Designing a minibinder against an OsmC family protein

The target is an OsmC family protein from Pseudomonadota, possibly a single domain of it. The site considered here consists of a helix, a neighboring strand and a loop near the start of the chain.

Target sequence: MQYRTGLSPYELVSAGLAACTVMTMRLYANRKGFPLERASTTVQHEKVPDMMPPDRFTRTIVLDGPLSDDQRARILAIADRCPVDLSLIRGSDVQTELLSASQAADPARLA

The 67-residue starting binder: GKEIRLTFRFNADDDGMARAFLRLLLAVAAAAASSSSDSVTVTAYFKTVKDEDGNEKEEITFRIRFN

Target and binder are modeled together, so every structure and binding outcome here is computed rather than measured. Each round makes several replacements in the template, the best design so far, and is compared with it. Because the replacements arrive together, the role of any one is an inference.

Round 1 makes F21I, L24N, D38E and V40Y, which are predicted to diminish binding. The first two remove an aromatic ring and add a polar group in the binder's helix, while the others enlarge side chains on its second strand. Neither this variant nor the starting design can be placed reliably on the target, so contacts cannot explain the difference. The starting design remains the template.

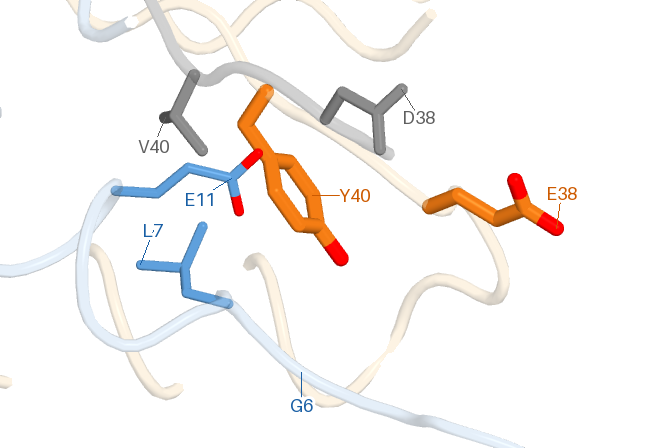
V40Y and D38E near target G6, L7 and E11, with the old binder overlaid on the new pose, old side chains in gray, new ones in orange and target residues in blue. These views use one predicted model apiece and draw its polar contacts as dashes; the description keeps to bonds found in a majority of the models.

In round 2, A12L, V40I and E58D are predicted to boost binding. A well-defined complex now appears. Binder L12, in a loop, rests against target R26 and L27. Binder I40 meets target S14 and A15 and forms a backbone hydrogen bond with target V43. On the third strand, binder D58 makes a salt bridge with target R26 and a hydrogen bond to target N30. Added nonpolar surface and a well-placed charge may both help. All three replacements carry forward.

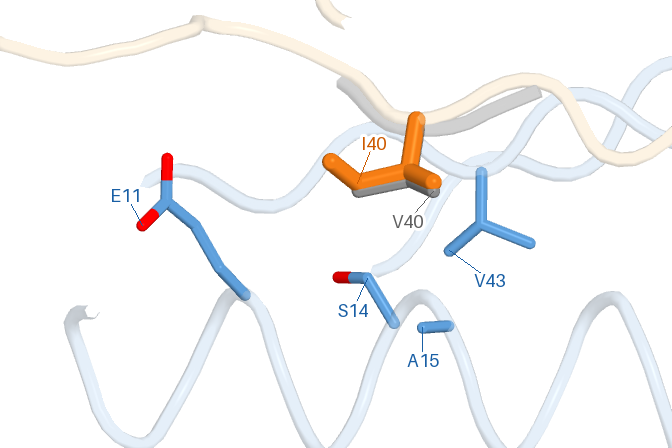
V40I beside target E11, S14, A15 and V43.

Round 3 tries A20F, F21W and L24V, and the prediction is diminished binding. In the template, these helix positions face the target's helix: binder A20 touches target M23, binder F21 covers target A19 and C20, and binder L24 meets target A15. The variant has no dependable placement, perhaps because the larger rings crowd the space between the helices. The template stays.

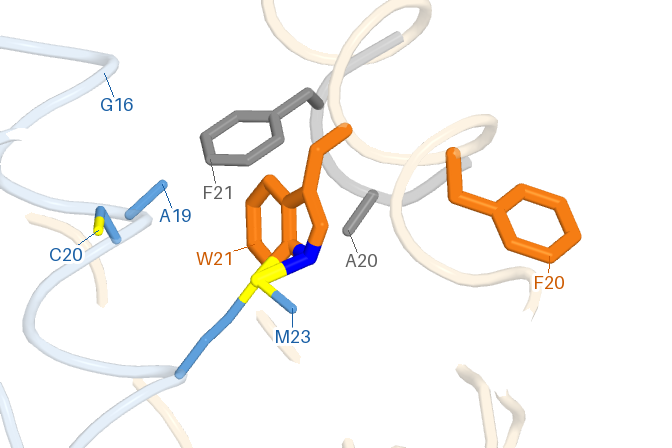
F21W and A20F with target G16, A19, C20 and M23.

F10L, L12G, S36N and A44P, in round 4, are predicted to diminish binding greatly. The model no longer settles on an arrangement. Previously, binder F10 touched target M23, binder L12 lay against target R26 and L27, and binder S36 was peripheral. Binder A44 contacted target V22 and paired its backbone with target A39. Proline lacks an amide hydrogen and tends to distort strands, making A44P a plausible culprit, though glycine also removes the loop's leucine contacts.

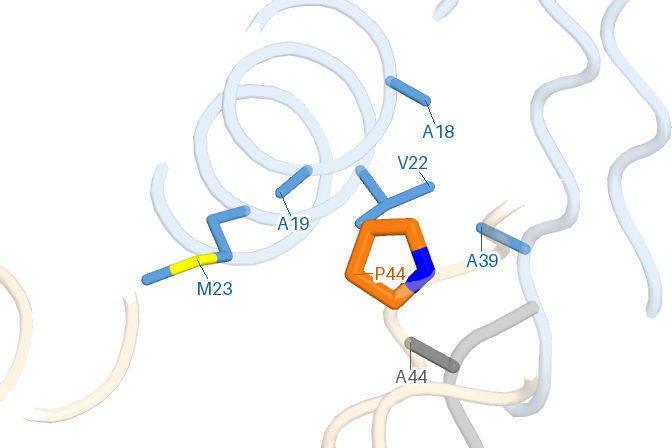
A44P, overlaid on the earlier pose, with target A18, A19, V22, M23 and A39.

Round 5 changes the second strand with T41A, V42I and F46Q, a set predicted to diminish binding. The template's T41 hydrogen bonds to target T42, which an alanine side chain cannot do, and its V42 sits against target A18. Its F46 nestles among target R26 and L36 through A39, where flexible, polar glutamine is probably a poor substitute for a broad ring. The variant's placement is uncertain, and it is dropped.

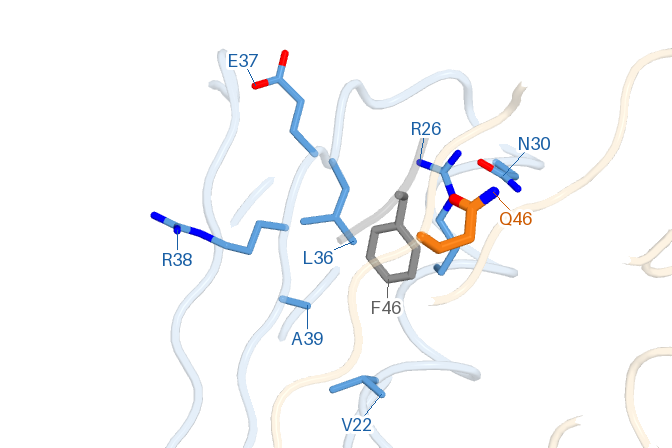
F46Q, overlaid on the earlier pose, among target R26, L36, E37, R38 and A39.

With F21I, A29L and T43S, round 6 is predicted to diminish binding. The replacements remove the ring lying over target A19 and C20, enlarge a helix residue that grazed target L7, and trim a threonine that contacted target R38 and S40. Serine keeps the hydroxyl that bonded to target S40, so altered packing is a reasonable suspect, but there is no reliable complex to confirm it.

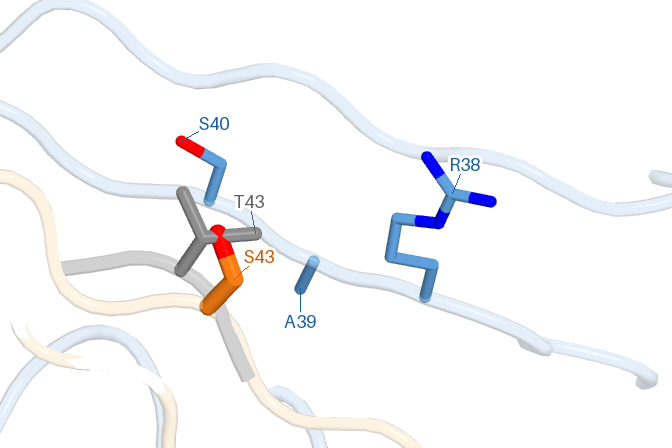
T43S beside target R38, A39 and S40.

Round 7 introduces S37A, T43D and D53N, which are predicted to boost binding. Binder D43 gives up threonine's hydrogen bond to target S40 but gains a salt bridge with target R38, a likely source of benefit. Binder A37 loses serine's hydrogen bonding to target E11, and binder position 53 stays off the interface. Elsewhere, binder S35 gains a backbone bond to target L7 and binder V42 reaches target A19. This design becomes the template.

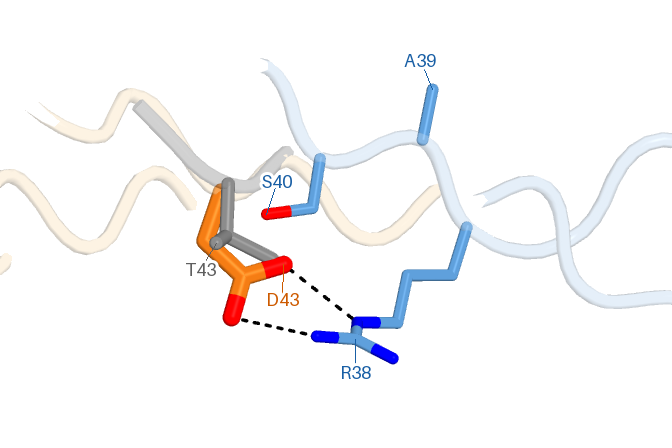
T43D beside target R38, A39 and S40.

Diminished binding is predicted for round 8, which makes L24D, A33G and I40V. Binder L24 touched target A19, whereas aspartate makes no lasting contact, consistent with a charge being ill suited to this nonpolar patch. Backbone hydrogen bonds from binder positions 32, 33 and 35 to target G6 and L7 disappear, possibly because glycine loosens the end of the helix. Binder V40 keeps its strand pairing and some contacts form nearby, but apparently they do not compensate.

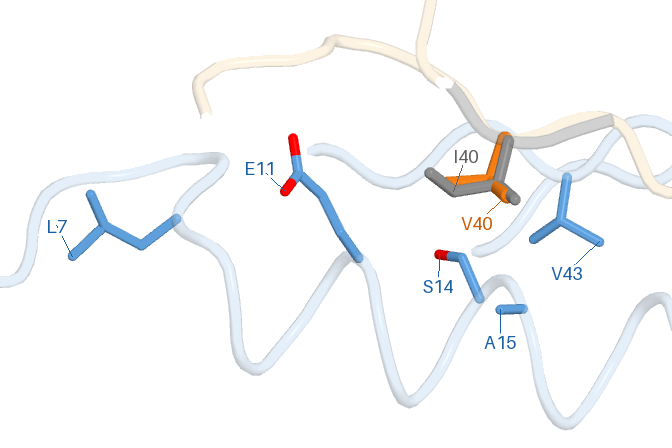
I40V with target L7, E11, S14, A15 and V43.

Round 9 combines D13N, D14E, D38K and Y45R and is predicted to boost binding. The contacts do not readily explain why. Binder N13 and E14 only brush target L27, binder K38 remains marginal, and binder R45 touches target R38 as tyrosine did, now bringing like charges together. New packing of binder V42 against target V22, and of binder D43 against target R38, may offset that repulsion. All four replacements are kept.

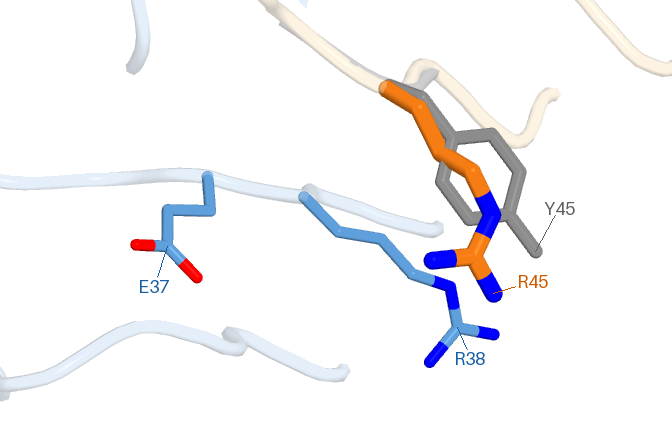
Y45R beside target E37 and R38.

For F10Y, D15E and A20V in round 10's successor to be understood, round 10 comes first: L24Y, K38Q, I40S and F62L are predicted to diminish binding sharply. In the template, binder L24 meets target A19, binder I40 lies against target L7 and A15, and binder F62 touches target M23, while binder K38 makes little contact. Three nonpolar contacts are thus altered at once, and the variant finds no stable placement. Small, polar serine seems especially unlikely to fill the space isoleucine leaves.

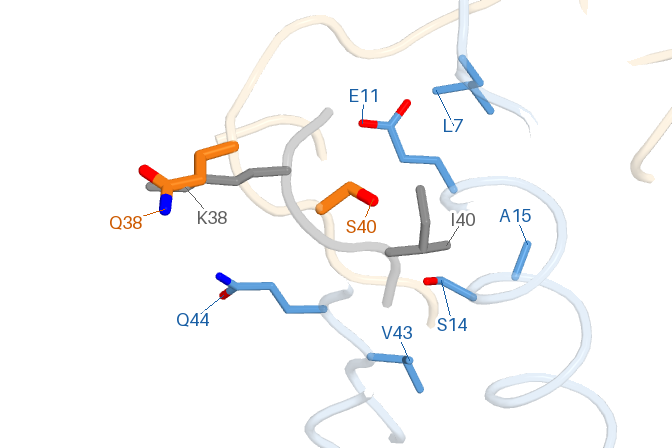
I40S and K38Q, overlaid on the earlier pose, with target L7, E11, A15, V43 and Q44.

Round 11 makes F10Y, D15E and A20V, leaving predicted binding about the same. Binder V20 contacts target M23 more fully than alanine did, binder Y10 just reaches target R26, and binder position 15 still has no steady partner. Binder D43 loses its packing against target R38. These small shifts may cancel or simply matter little, and the template is retained.

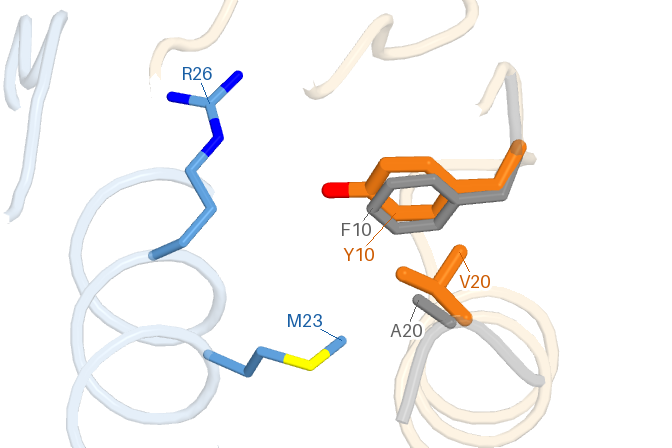
F10Y and A20V with target M23 and R26.

In round 12, F8L, M17A and L24V are predicted to boost binding greatly. Each side chain shrinks, yet binder A17 still touches target M23 and binder V24 still touches target A19. Binder position 8 stays out of contact. Meanwhile, binder E14, A20 and F21 gain packing against target L27, M23 and G16, respectively, although binder L12 leaves target N30. Less bulk may let the helices fit more closely. L24V also appeared in round 3 alongside larger rings, which shows why a replacement cannot be judged from one combination. All three enter the template.

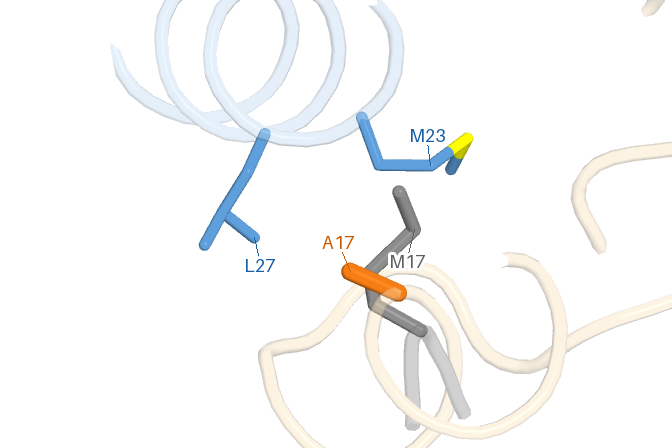
M17A beside target M23 and L27.

Round 13 brings V42T, A44S and R45D, with binding predicted to diminish steeply. The template's V42 sits among target A18, A19 and V22, so threonine would put a hydroxyl in nonpolar surroundings. Serine adds another at a position whose backbone pairs with target A39. Aspartate might be expected to attract target R38, but any such benefit fails to rescue the set, and no trustworthy complex emerges.

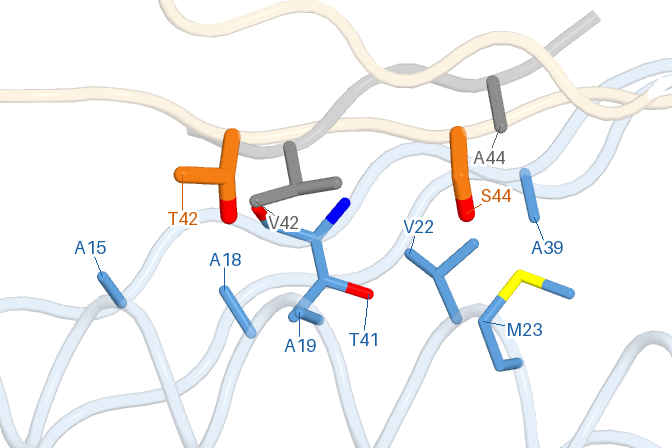
V42T and A44S, overlaid on the earlier pose, with target A18, A19, V22, A39 and T41.

V24T, A32I, A33D and V42I make up round 14 and are predicted to diminish binding severely. Threonine adds polarity opposite target A19, and the isoleucines add bulk where binder A32 met target L7 and binder V42 met the target's helix. Aspartate places a charge near target T5 and G6. The variant cannot be positioned with confidence. V42I also featured in round 5, hinting at limited room, though neither round isolates it.

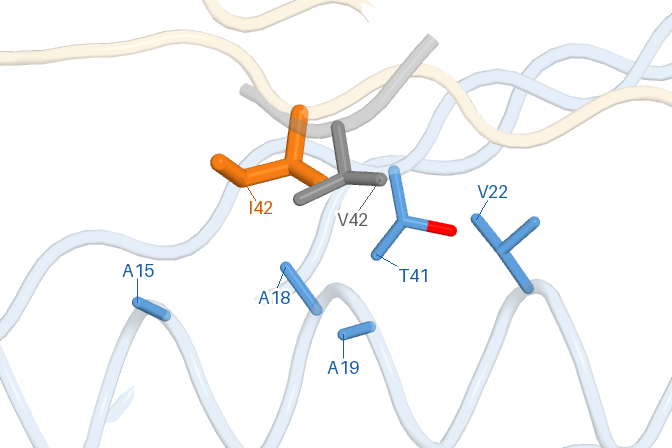
V42I, overlaid on the earlier pose, among target A15, A18, A19, V22 and T41.

Round 15 tests A32M, A33M and D43Q, which are predicted to diminish binding greatly. Binder M32 touches target L7 and L12, but its backbone bond shifts from target L7 to G6, while binder M33 only skims target T5. Neutral binder Q43 lies against target R38 and S40 without aspartate's salt bridge or hydrogen bond. Binder I40 and V42 also lose target L7 and V22, respectively, suggesting a poorer fit as well as a lost charge pair.

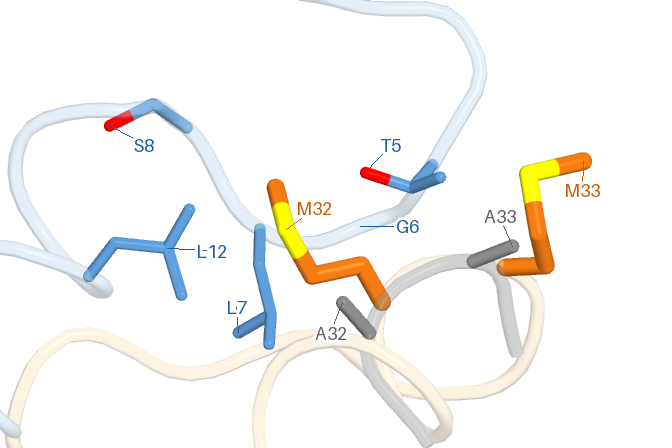
A32M and A33M with target T5, G6, L7, S8 and L12.

In round 16, A32K, S35Y and F62W are predicted to diminish binding. Binder K32 loses contact with the target, and binder Y35 only grazes target E11, so their backbone bonds to the target's loop are gone. Binder W62 reaches target V22 as well as M23, but binder I40 and V42 suffer the same losses as in round 15. Larger side chains may be displacing the binder. The template is unchanged.

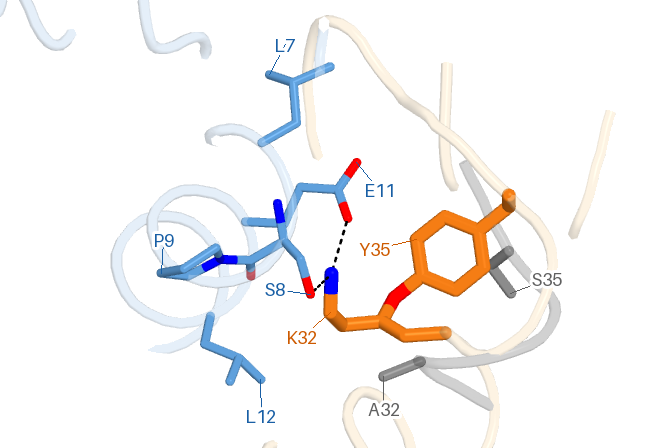
S35Y and A32K with target L7, S8, P9, E11 and L12.

The best design is the template from round 12, predicted to bind far better than the start. It carries F8L, A12L, D13N, D14E, M17A, L24V, S37A, D38K, V40I, T43D, Y45R, D53N and E58D.

Final sequence: GKEIRLTLRFNLNEDGAARAFLRVLLAVAAAAASSSAKSITVDARFKTVKDENGNEKDEITFRIRFN

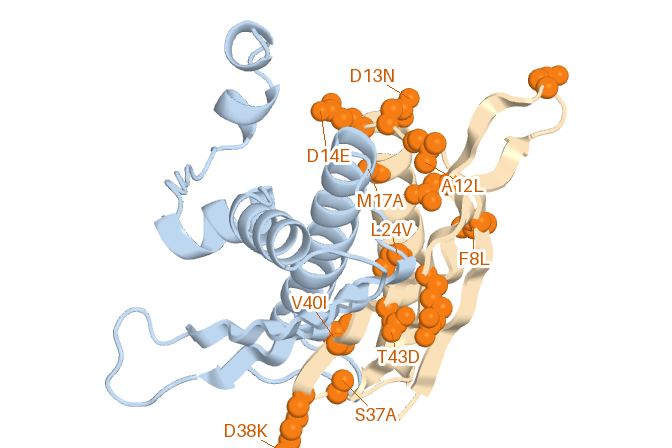
The final complex, with the target in pale blue, the binder in pale orange and side chains that differ from the start as orange spheres.

The predictions favor a binder that pairs a strand with the target's strand, through the backbones of binder I40, V42, A44 and F46. Along it, they favor isoleucine against target L7 and A15, valine against target A18, A19 and V22, and an aromatic ring beside target R26 and L36. Acidic side chains at binder positions 43 and 58 complement target R38 and R26.

The target's helix appears to prefer a compact nonpolar partner: binder A17, A20 and V24 around F21, with binder L25 and V28 covering target A15, and binder I60 and F62 meeting target M23. Small binder residues A32 and S35 hold the target's loop through backbone bonds. Judging from the combined replacements, the predictions favor avoiding proline in the pairing strand, polar groups at binder positions 24, 40 and 42, loss of the phenylalanines at 21 and 46 or the charge at 43, and extra bulk at 32, 35 and 42.